# Designing a minibinder against a Mycoplasma DUF1934 protein

The target, a DUF1934 domain-containing protein from Mycoplasma: MQLEFKSIVLSNGNEFITQYTSSYTEDTEDEYIVLKFQDNKNKLQTIKISQNKVFIQDDLQLFELQYKKYCLIHYLVQNNHINFYTYLKQLLIDRNEIKIQYDLVDNLTNKTILASVEVNIKTN

The starting binder, a 69-residue miniprotein: MEYKKYDVNDAEEMRKVAKELLEKAKESLDPDYISTLFAAYFPPPGVSSLLPEEELQEAAEVIAAYFNQ

This is the structural model for those sequences.
């Protein structure tokens, strides 16, 4: 089974685009569809998707996305701790396609959009 | 900085733009350069950076300095 992963990260007018194809497994855990696959550097990625929540996890980070809600992310990068928020703007789930659109936001006071992320996953 | 579309899997292109962003962010801690530097060096989950580990460490320190000021 193969999936096509495409990510567009928009930050300050710059677009960072990634696209790859990978073998994947699909499972069900409660209300979640669980996809596991290797990314562009063969690192394991896990995505759990329900009607209004997405969890995206690799070996370092876990992003929680909730539809129209700000979720705090405790981001650990190279032994540096950074806090920011995700805001899930759109989650579309079809039989063979998942589209996830979310913002990364600096804090709840300013709500400055650091980046806008679009993820498109196609399965066959 | 010119606004551009970057292929994250093009390591040579990414390294050039990432180093330029790193130098500019270090000079000013400008939030626009910081946010773009963050996107370039630490892509959201689902994508791994192809940039060298030593550059990731330096970028992380600059980004953390901005967020913790």
């Amino acid at each position: 089974m193969q999936l096509e992963f495409k990510s567009i990260v928009l930050s300050n007018g710059n677009e960072f685009i990634t696209q790859y194809t990978s073998s994947y497994t699909e499972d069900t855990e409660d209300e979640y569809i669980v996809l596991k696959f290797q990314d562009n550097k063969n690192k394991l990625q896990t995505i759990k998707i329900s009607q209004n929540k997405v969890f995206i996890q690799d070996d370092l980070q876990l992003f929680e996305l909730q539809y129209k809600k700000y979720c705090l992310i405790h981001y650990l990068v190279q032994n540096n701790h950074i806090n920011f928020y995700t805001y899930l703007k759109q989650l579309l789930i079809d039989r063979n396609e998942i589209k996830i659109q979310y913002d990364l936001v600096d804090n709840l006071t300013n709500k400055t959009i650091l980046a806008s992320v679009e993820v498109n996953i196609k399965t066959n | 900085m010119e606004y551009k579309k970057y292929d994250v899997n093009d390591a040579e292109e990414m390294r050039k733009v990432a180093k330029e962003l790193l130098e500019k962010a270090k000079e000013s801690l400008d939030p626009d350069y910081i946010s773009t530097l963050f996107a370039a060096y630490f892509p959201p989950p689902g994508v791994s950076s192809l940039l060298p580990e030593e550059e990731l460490q330096e970028a992380a320190e600059v980004i953390a300095a901005y967020f913790n000021q």

## The site

The site is built mostly from target strands. The binder's short strand pairs with target Glu15 and Ile17, while its first two helices gather around target Phe16. A proline-rich binder loop runs from target Tyr75, past Phe63, to Asp39 and Lys41, and the third helix lies along target Val77 to Ile82.

Every structure we will see, and every gain, loss or lack of effect, is a computational estimate rather than a measurement. Each variant is compared with the current lead, initially the starting binder, and mutated residues are always the binder's.

## Around target Phe16 and Lys41

We begin with Met14 to His and Ser48 to Ala. Met14 rests on target Phe16, and Ser48 hydrogen-bonds to target Asp39 and Asn40. The pair is predicted to be very harmful. Histidine still reaches Phe16, but alanine loses the bonds to Asp39. Either the missing hydroxyl or a polar ring in a greasy spot could be responsible.

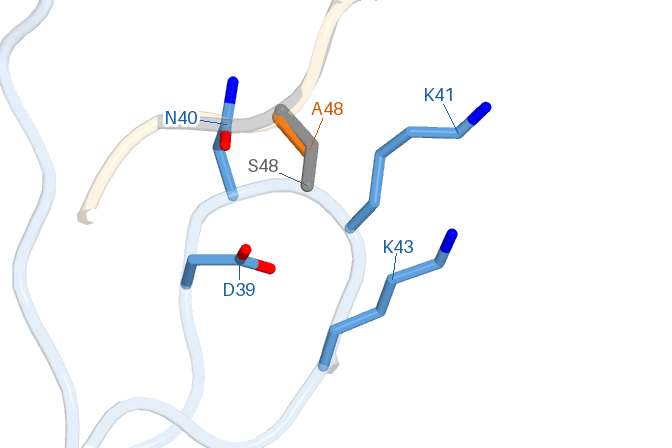
Ser48 to Ala near target Asp39, Asn40 and Lys41, with the old side chain gray, the new one orange and target residues blue. The close-ups each come from a single predicted structure, whose polar contacts are dashed; only those that persist from model to model count as bonds in the text.

Next come Glu2 to Thr, Ala40 to Phe and Ser49 to Asp. Glu2 and Ser49 only graze target Asn14 and Lys41, respectively, while Ala40 sits on target Phe16. These are predicted to be strongly harmful. Asp49 forms a salt bridge with Lys41, but binder Ser35 loses a hydrogen bond to target Ser11. Perhaps the large ring at 40 displaces the second helix.

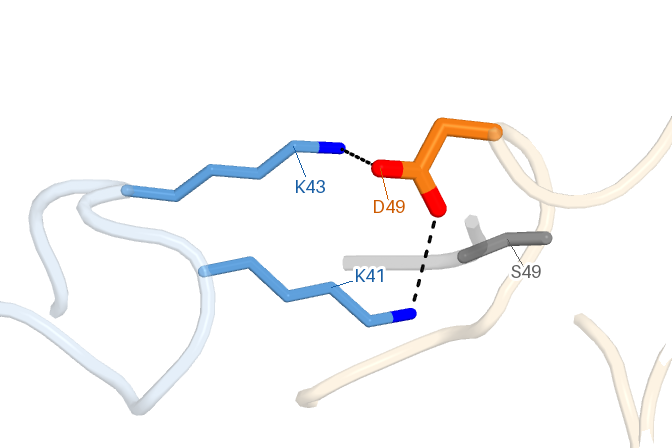
Ser49 to Asp beside target Lys41 and Lys43, with the old binder overlaid on the new pose.

Now take Ser35 to Trp, Gly46 to Leu and Val47 to Leu. Ser35 bonds to target Ser11, the Gly46 backbone bonds to target Tyr20 and Gln45, and Val47 lies against target Phe5 and Thr18. The prediction is again very harmful. All those contacts disappear, suggesting that the added bulk keeps the loop from seating.

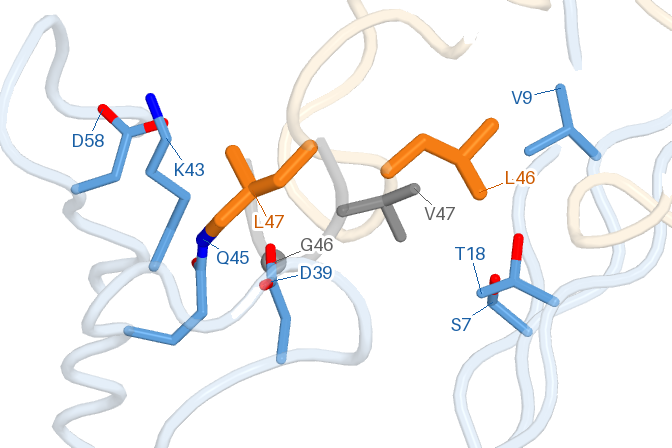
Gly46 to Leu and Val47 to Leu near target Ser7, Thr18 and Gln45, with the old binder overlaid.

Tyr3 to Pro and Leu50 to Gly alter residues that touch target Asn12 and Gly13, and target Lys41, respectively. This variant is predicted to be harmless, though no improvement. Pro3 has no lasting contact and Gly50 hardly reaches Lys41, so the original contacts probably contribute little.

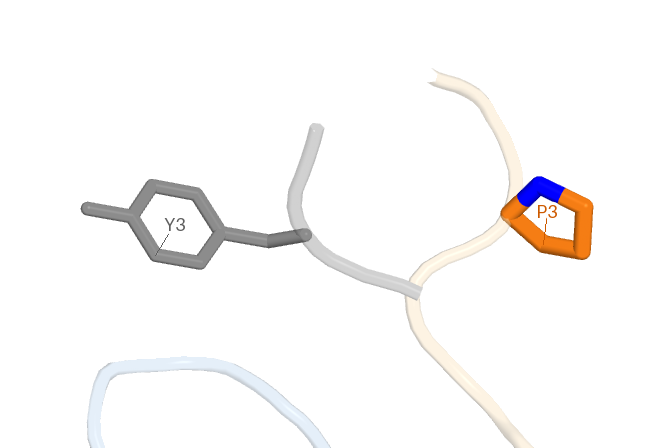
Tyr3 to Pro, with the old binder overlaid and no target residue near enough to draw.

## The paired strand and nearby loops

Gly46 to Phe changes the glycine bonded to target Tyr20 and Gln45, and Ala64 to Val changes a contact with target Asn80 and Ile82. Together they are predicted to be harmful. Val64 keeps its partners. Phe46 reaches target Phe5, Phe37, Ile47 and Ile56 but gives up the bond to Gln45. The new packing may not repay the loss of glycine's backbone freedom.

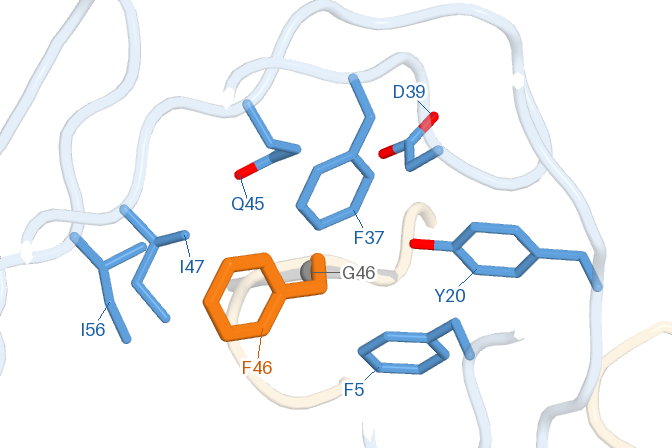
Gly46 to Phe among target Phe5, Tyr20, Phe37, Gln45, Ile47 and Ile56.

Consider Val8 to Leu, Thr36 to Asn and Pro44 to Ile. Val8 meets target Phe16 and Ile17, Thr36 meets target Ser11, Asn14 and Phe16, and Pro44 covers target Val9. The set is predicted to be severely harmful. Leu8 adds target Thr18, Asn36 trades its packing for another bond to Ser11, and Ile44 shifts to target Val117. Uncovering Phe16 and loosening the loop are both plausible costs.

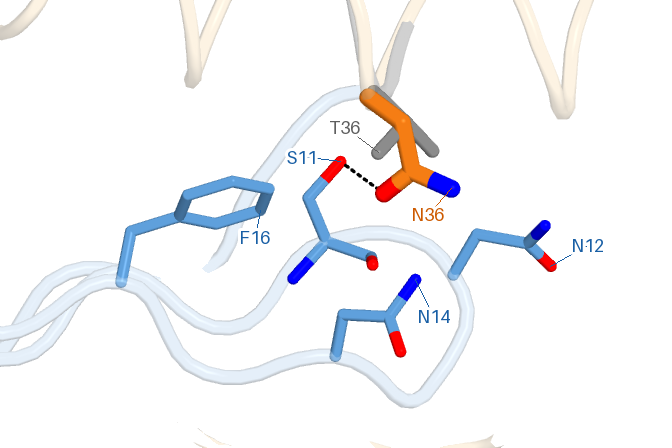
Thr36 to Asn beside target Ser11, Asn12, Asn14 and Phe16.

Val8 to Phe revisits that contact with target Phe16 and Ile17, alongside Ser35 to Gln, where serine touches target Ser11 and Leu114. Here too the predicted effect is harmful. Phe8 adds target Thr18, and Gln35 loses the side-chain bond to Ser11 while keeping the backbone one. Both positions may simply be short of room.

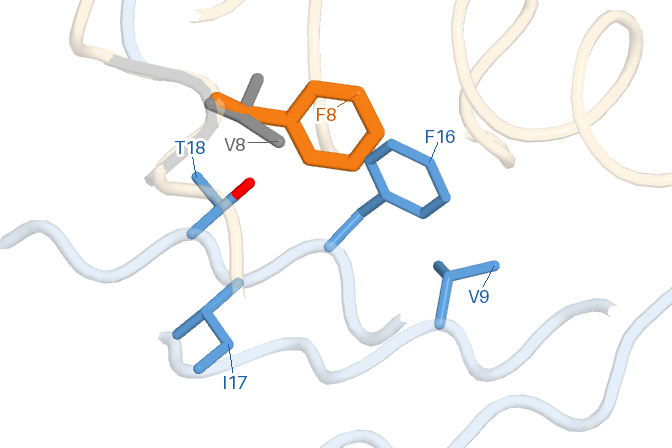
Val8 to Phe near target Val9, Phe16, Ile17 and Thr18.

Then we have Tyr6 to Leu and Thr36 to Pro. Both original side chains lie against target Asn14 and Phe16, and the Thr36 backbone bonds to target Ser11. This pair is predicted to be helpful, and it becomes the current lead. Leu6 preserves the strand pairing and the Phe16 contact, while Pro36 nestles against target Ser11, Asn12, Asn14 and Phe16. Backbone bonds also appear from binder Lys4 to target Gly13 and binder Asp32 to target Asn12. Compact nonpolar side chains may let this target turn settle closer, though we cannot divide the credit.

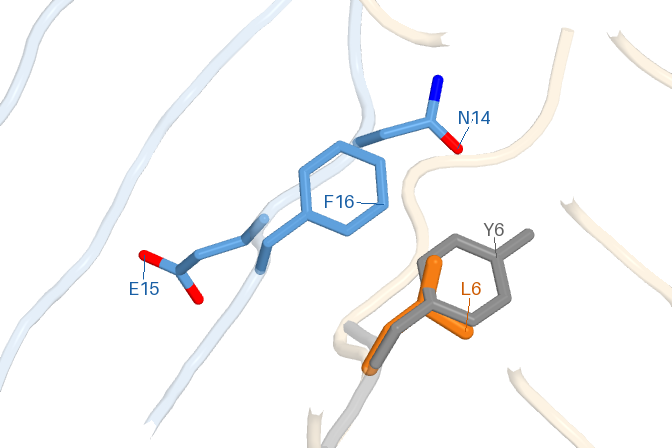
Tyr6 to Leu beside target Asn14, Glu15 and Phe16.

On that new background come Asn9 to Asp and Leu56 to Ile. Asn9 hydrogen-bonds to target Asn40, and Leu56 brushes target Gln78. Their predicted effect is harmful. Both contacts survive, so the interface offers no clear explanation.

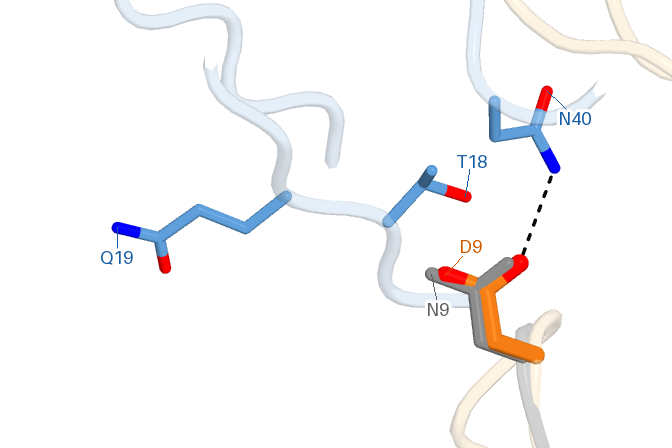
Asn9 to Asp near target Thr18, Gln19 and Asn40.

## The proline-rich loop and its flanking helices

Phe42 to Val is paired with Tyr66 to Met. Phe42 leans on target Val77 and Gln78, while Tyr66 just reaches target Asp106. The variant is predicted to be highly harmful. Val42 moves to target Tyr75 and Phe84, Met66 makes no stable contact, and binder Phe38 leaves Tyr75. A ring at 42 may be needed to organize this patch.

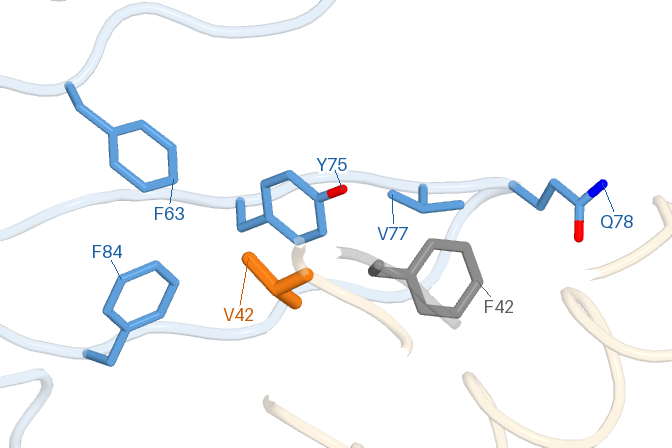
Phe42 to Val among target Tyr75, Val77, Gln78 and Phe84.

What about Pro44 to Ile with Ala60 to Tyr? Pro44 covers target Val9, and Ala60 fits against target Val77 and Gln78. This is also predicted to be very harmful. Ile44 retains Val9, but Tyr60 keeps only Val77, and binder Pro36 comes off target Phe16. A bulky tyrosine or a less rigid loop could be shifting the binder.

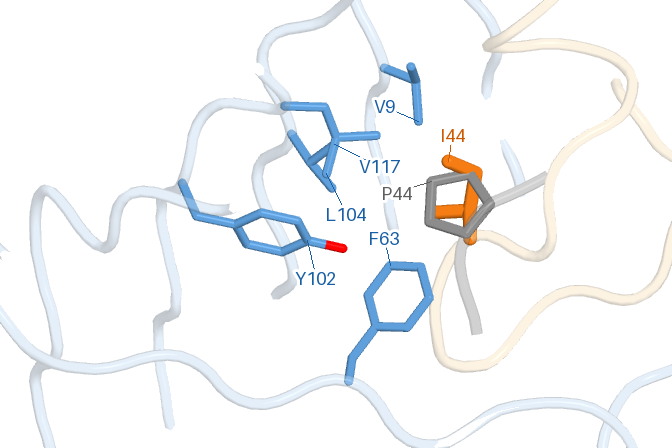
Pro44 to Ile near target Val9, Phe63 and Val117.

Our next variant combines Lys4 to Tyr, Ala40 to Leu and Pro45 to Val. The Lys4 backbone pairs with target Gly13 and Glu15, Ala40 touches target Phe16, and Pro45 sits on target Ile56 and Phe63. The combination is predicted to be harmful. Tyr4 loses the Gly13 bond, and Val45 exchanges Phe63 for target Ile47 and Tyr102. Leu40 stays on Phe16 but binder Val8 leaves it, possibly through crowding.

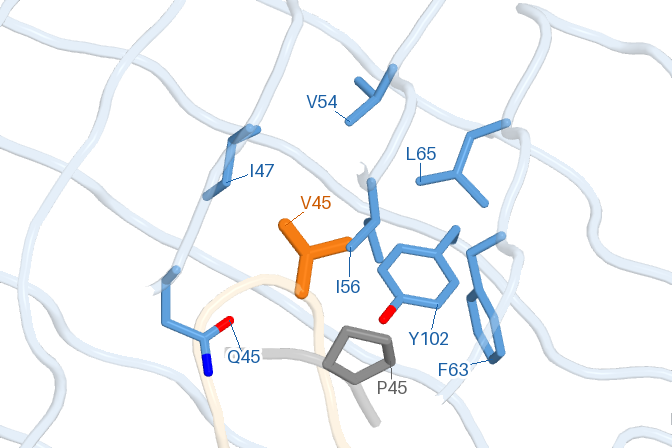
Pro45 to Val among target Ile47, Ile56, Phe63 and Tyr102.

We turn to Ser35 to Ala, Phe38 to Leu and Val47 to Thr. In the current lead, Ser35 touches target Leu114, Phe38 touches target Tyr75, Ile82 and Phe84, and Val47 touches target Phe5 and Thr18. These mutations are predicted to be helpful, and all are carried forward. Ala35 keeps Leu114, Leu38 keeps Tyr75 and Ile82, and Thr47, shaped like valine but bearing a hydroxyl, hydrogen-bonds to Thr18. The backbones of binder Phe42 and Pro43 now bond to Tyr75, and binder Pro44 reaches target Phe63. The smaller residue at 38 may let the loop approach, but no mutation is tested alone.

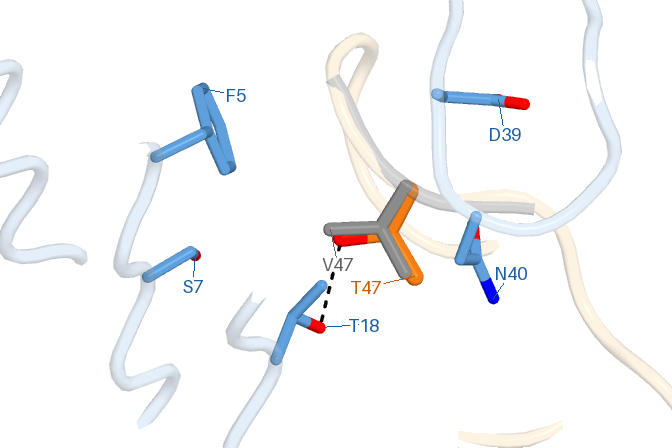
Val47 to Thr near target Phe5, Ser7 and Thr18.

## The Phe16 cluster and the Tyr75 patch

From this lead we try Lys4 to His and Met14 to Gln. Lys4 pairs with target Gly13 and Glu15, and Met14 rests on target Phe16. The predicted result is very harmful. His4 drops the Gly13 bond, Gln14 scarcely touches Phe16, and binder Phe42 loses its bond to target Tyr75. A polar amide is probably a poor replacement for methionine in this cluster.

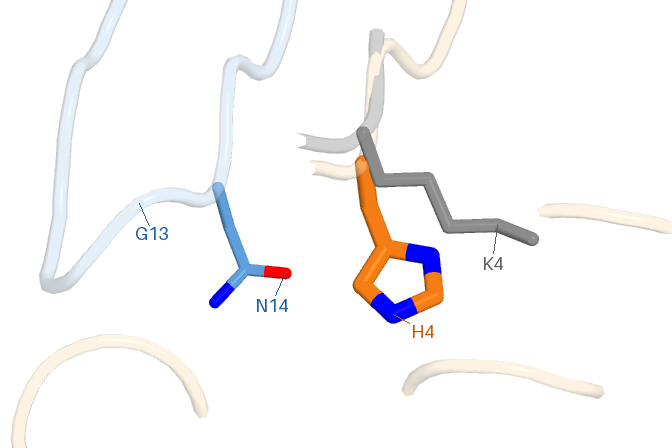
Lys4 to His beside target Gly13 and Asn14.

Phe42 to Tyr now comes with Pro44 to Leu. Phe42 spans target Tyr75, Val77 and Gln78, and Pro44 covers target Val9 and Phe63. The two are predicted to be harmful. Tyr42 gains a hydrogen bond to Gln78, while Leu44 leaves Val9 and extends to target Tyr102, Leu104 and Val117. Proline's hold on the loop may matter more than extra packing.

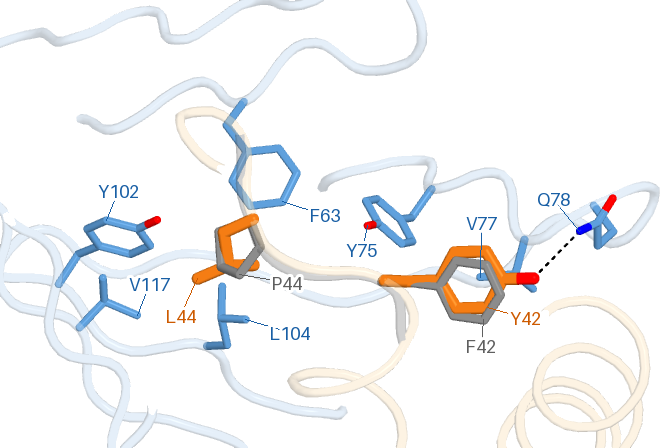
Pro44 to Leu and Phe42 to Tyr near target Phe63, Tyr75, Gln78 and Leu104.

Ala39 to Leu, Pro44 to Leu and Leu50 to Asp follow. The originals contact, in order, target Phe16, target Val9 and Phe63, and target Lys41. This set is predicted to be strongly harmful. Both new leucines broaden their packing, and Asp50 forms a salt bridge with Lys41, but the binder's Ser48 backbone lets go of target Asp39 and Asn40. The loop seems to be pulled out of position.

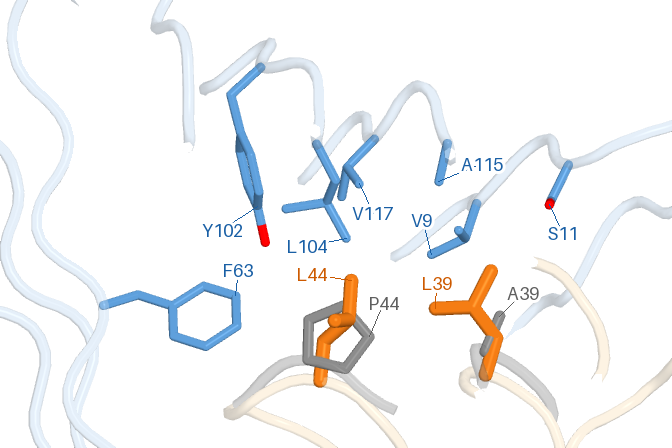
Pro44 to Leu and Ala39 to Leu among target Val9, Phe63, Leu104 and Val117.

Now Phe42 to Tyr, at the target Tyr75 to Gln78 patch, joins Ala11 to Glu and Asp32 to Glu. Ala11 has no regular target partner, and Asp32 meets target Asn12. The variant is predicted to be harmless but no better, so the current lead stands. Glu11 stays clear of the target, Glu32 keeps the backbone bond to Asn12, and Tyr42 again bonds to Gln78. Tyrosine thus looks tolerable, casting suspicion on Leu44 in their earlier pairing.

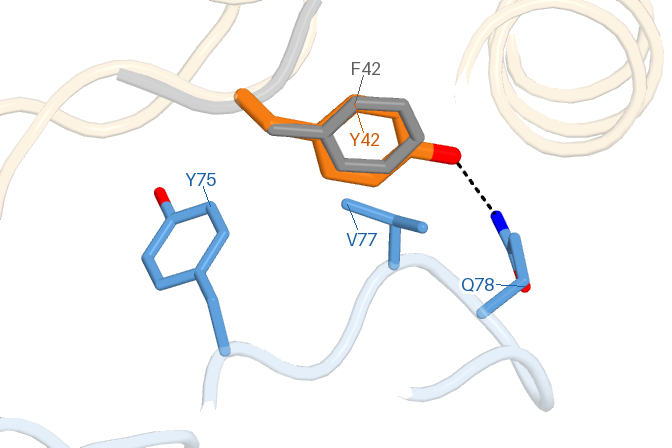
Phe42 to Tyr beside target Tyr75, Val77 and Gln78.

Another combination is Ala39 to Leu, Phe42 to Tyr and Leu50 to Asp, at residues facing target Phe16, the Tyr75 patch and Lys41, respectively. It is predicted to be harmful. Leu39 adds target Val9 and Ala115, and the Gln78 hydrogen bond and Lys41 salt bridge return, but binder Pro43 loses its bond to Tyr75. Since Tyr42 appears tolerable, Leu39 or Asp50 is the likelier cause.

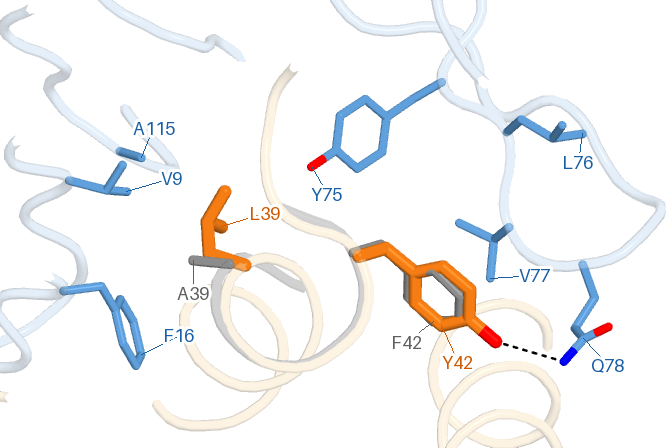
Phe42 to Tyr and Ala39 to Leu near target Val9, Phe16, Tyr75 and Gln78.

Tyr3 to Phe and Met14 to Phe change residues lying on target Leu10, Gly13 and Glu15, and on target Phe16, respectively. The prediction for this pair is harmful. Phe3 loses Glu15. Phe14 still touches Phe16, but binder Val8 and Pro36 no longer do. Position 3 accepted proline earlier, so the rigid ring at 14 is the stronger suspect.

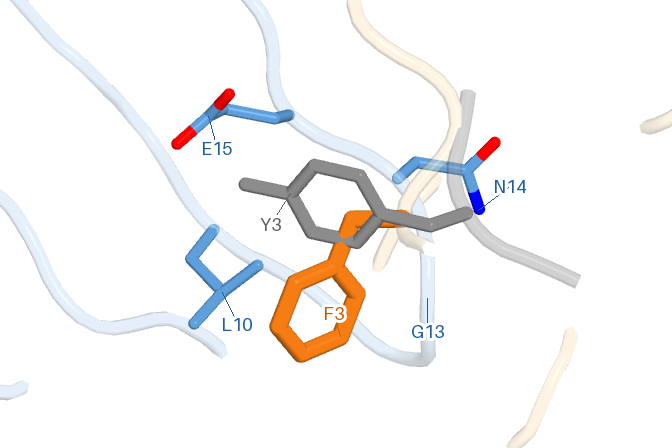
Tyr3 to Phe beside target Leu10, Gly13 and Glu15.

## What this target wants

The best design carries Tyr6 to Leu, Ser35 to Ala, Thr36 to Pro, Phe38 to Leu and Val47 to Thr. It is predicted to be far better than the start, with a confidently modelled interface.

Its sequence: MEYKKLDVNDAEEMRKVAKELLEKAKESLDPDYIAPLLAAYFPPPGTSSLLPEEELQEAAEVIAAYFNQ

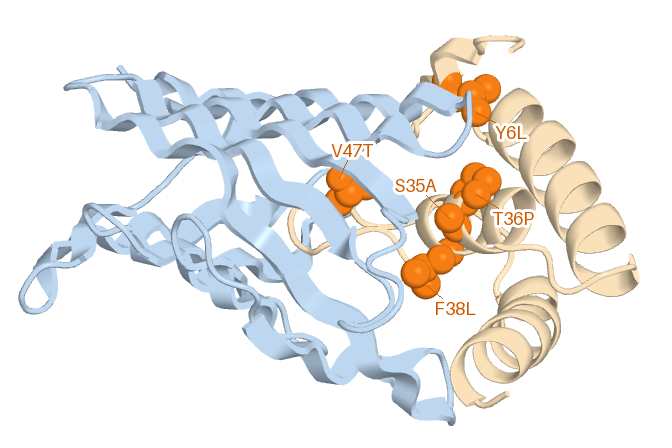
The final complex, with the target pale blue, the binder pale orange and side chains that differ from the start as orange spheres.

The predictions favor backbone pairing from binder residues 4, 6 and 8 to target Gly13, Glu15 and Ile17. Around target Phe16 they favor closely fitted nonpolar side chains: binder Leu6, Val8, Met14, Pro36, Ala39 and Ala40. The target's Leu114, Tyr75, Val77 and Ile82 surface suits binder Ala35, Leu38, a ring at 42 and small residues at 60 and 64.

In the binder's loop, they favor Pro44 and Pro45 over target Val9, Ile56 and Phe63, then Gly46 for backbone bonds to target Tyr20 and Gln45. Small hydroxyl side chains follow, with binder Thr47 bonding to target Thr18 and binder Ser48 to target Asp39.

They disfavor added bulk around target Phe16, replacing binder Met14, and changing the loop's prolines or glycine, and salt bridges to target Lys41 never come with a gain. Because the mutations arrive in groups, each preference is an inference, but overall the predictions favor a close backbone fit over larger side chains that reach more of the target.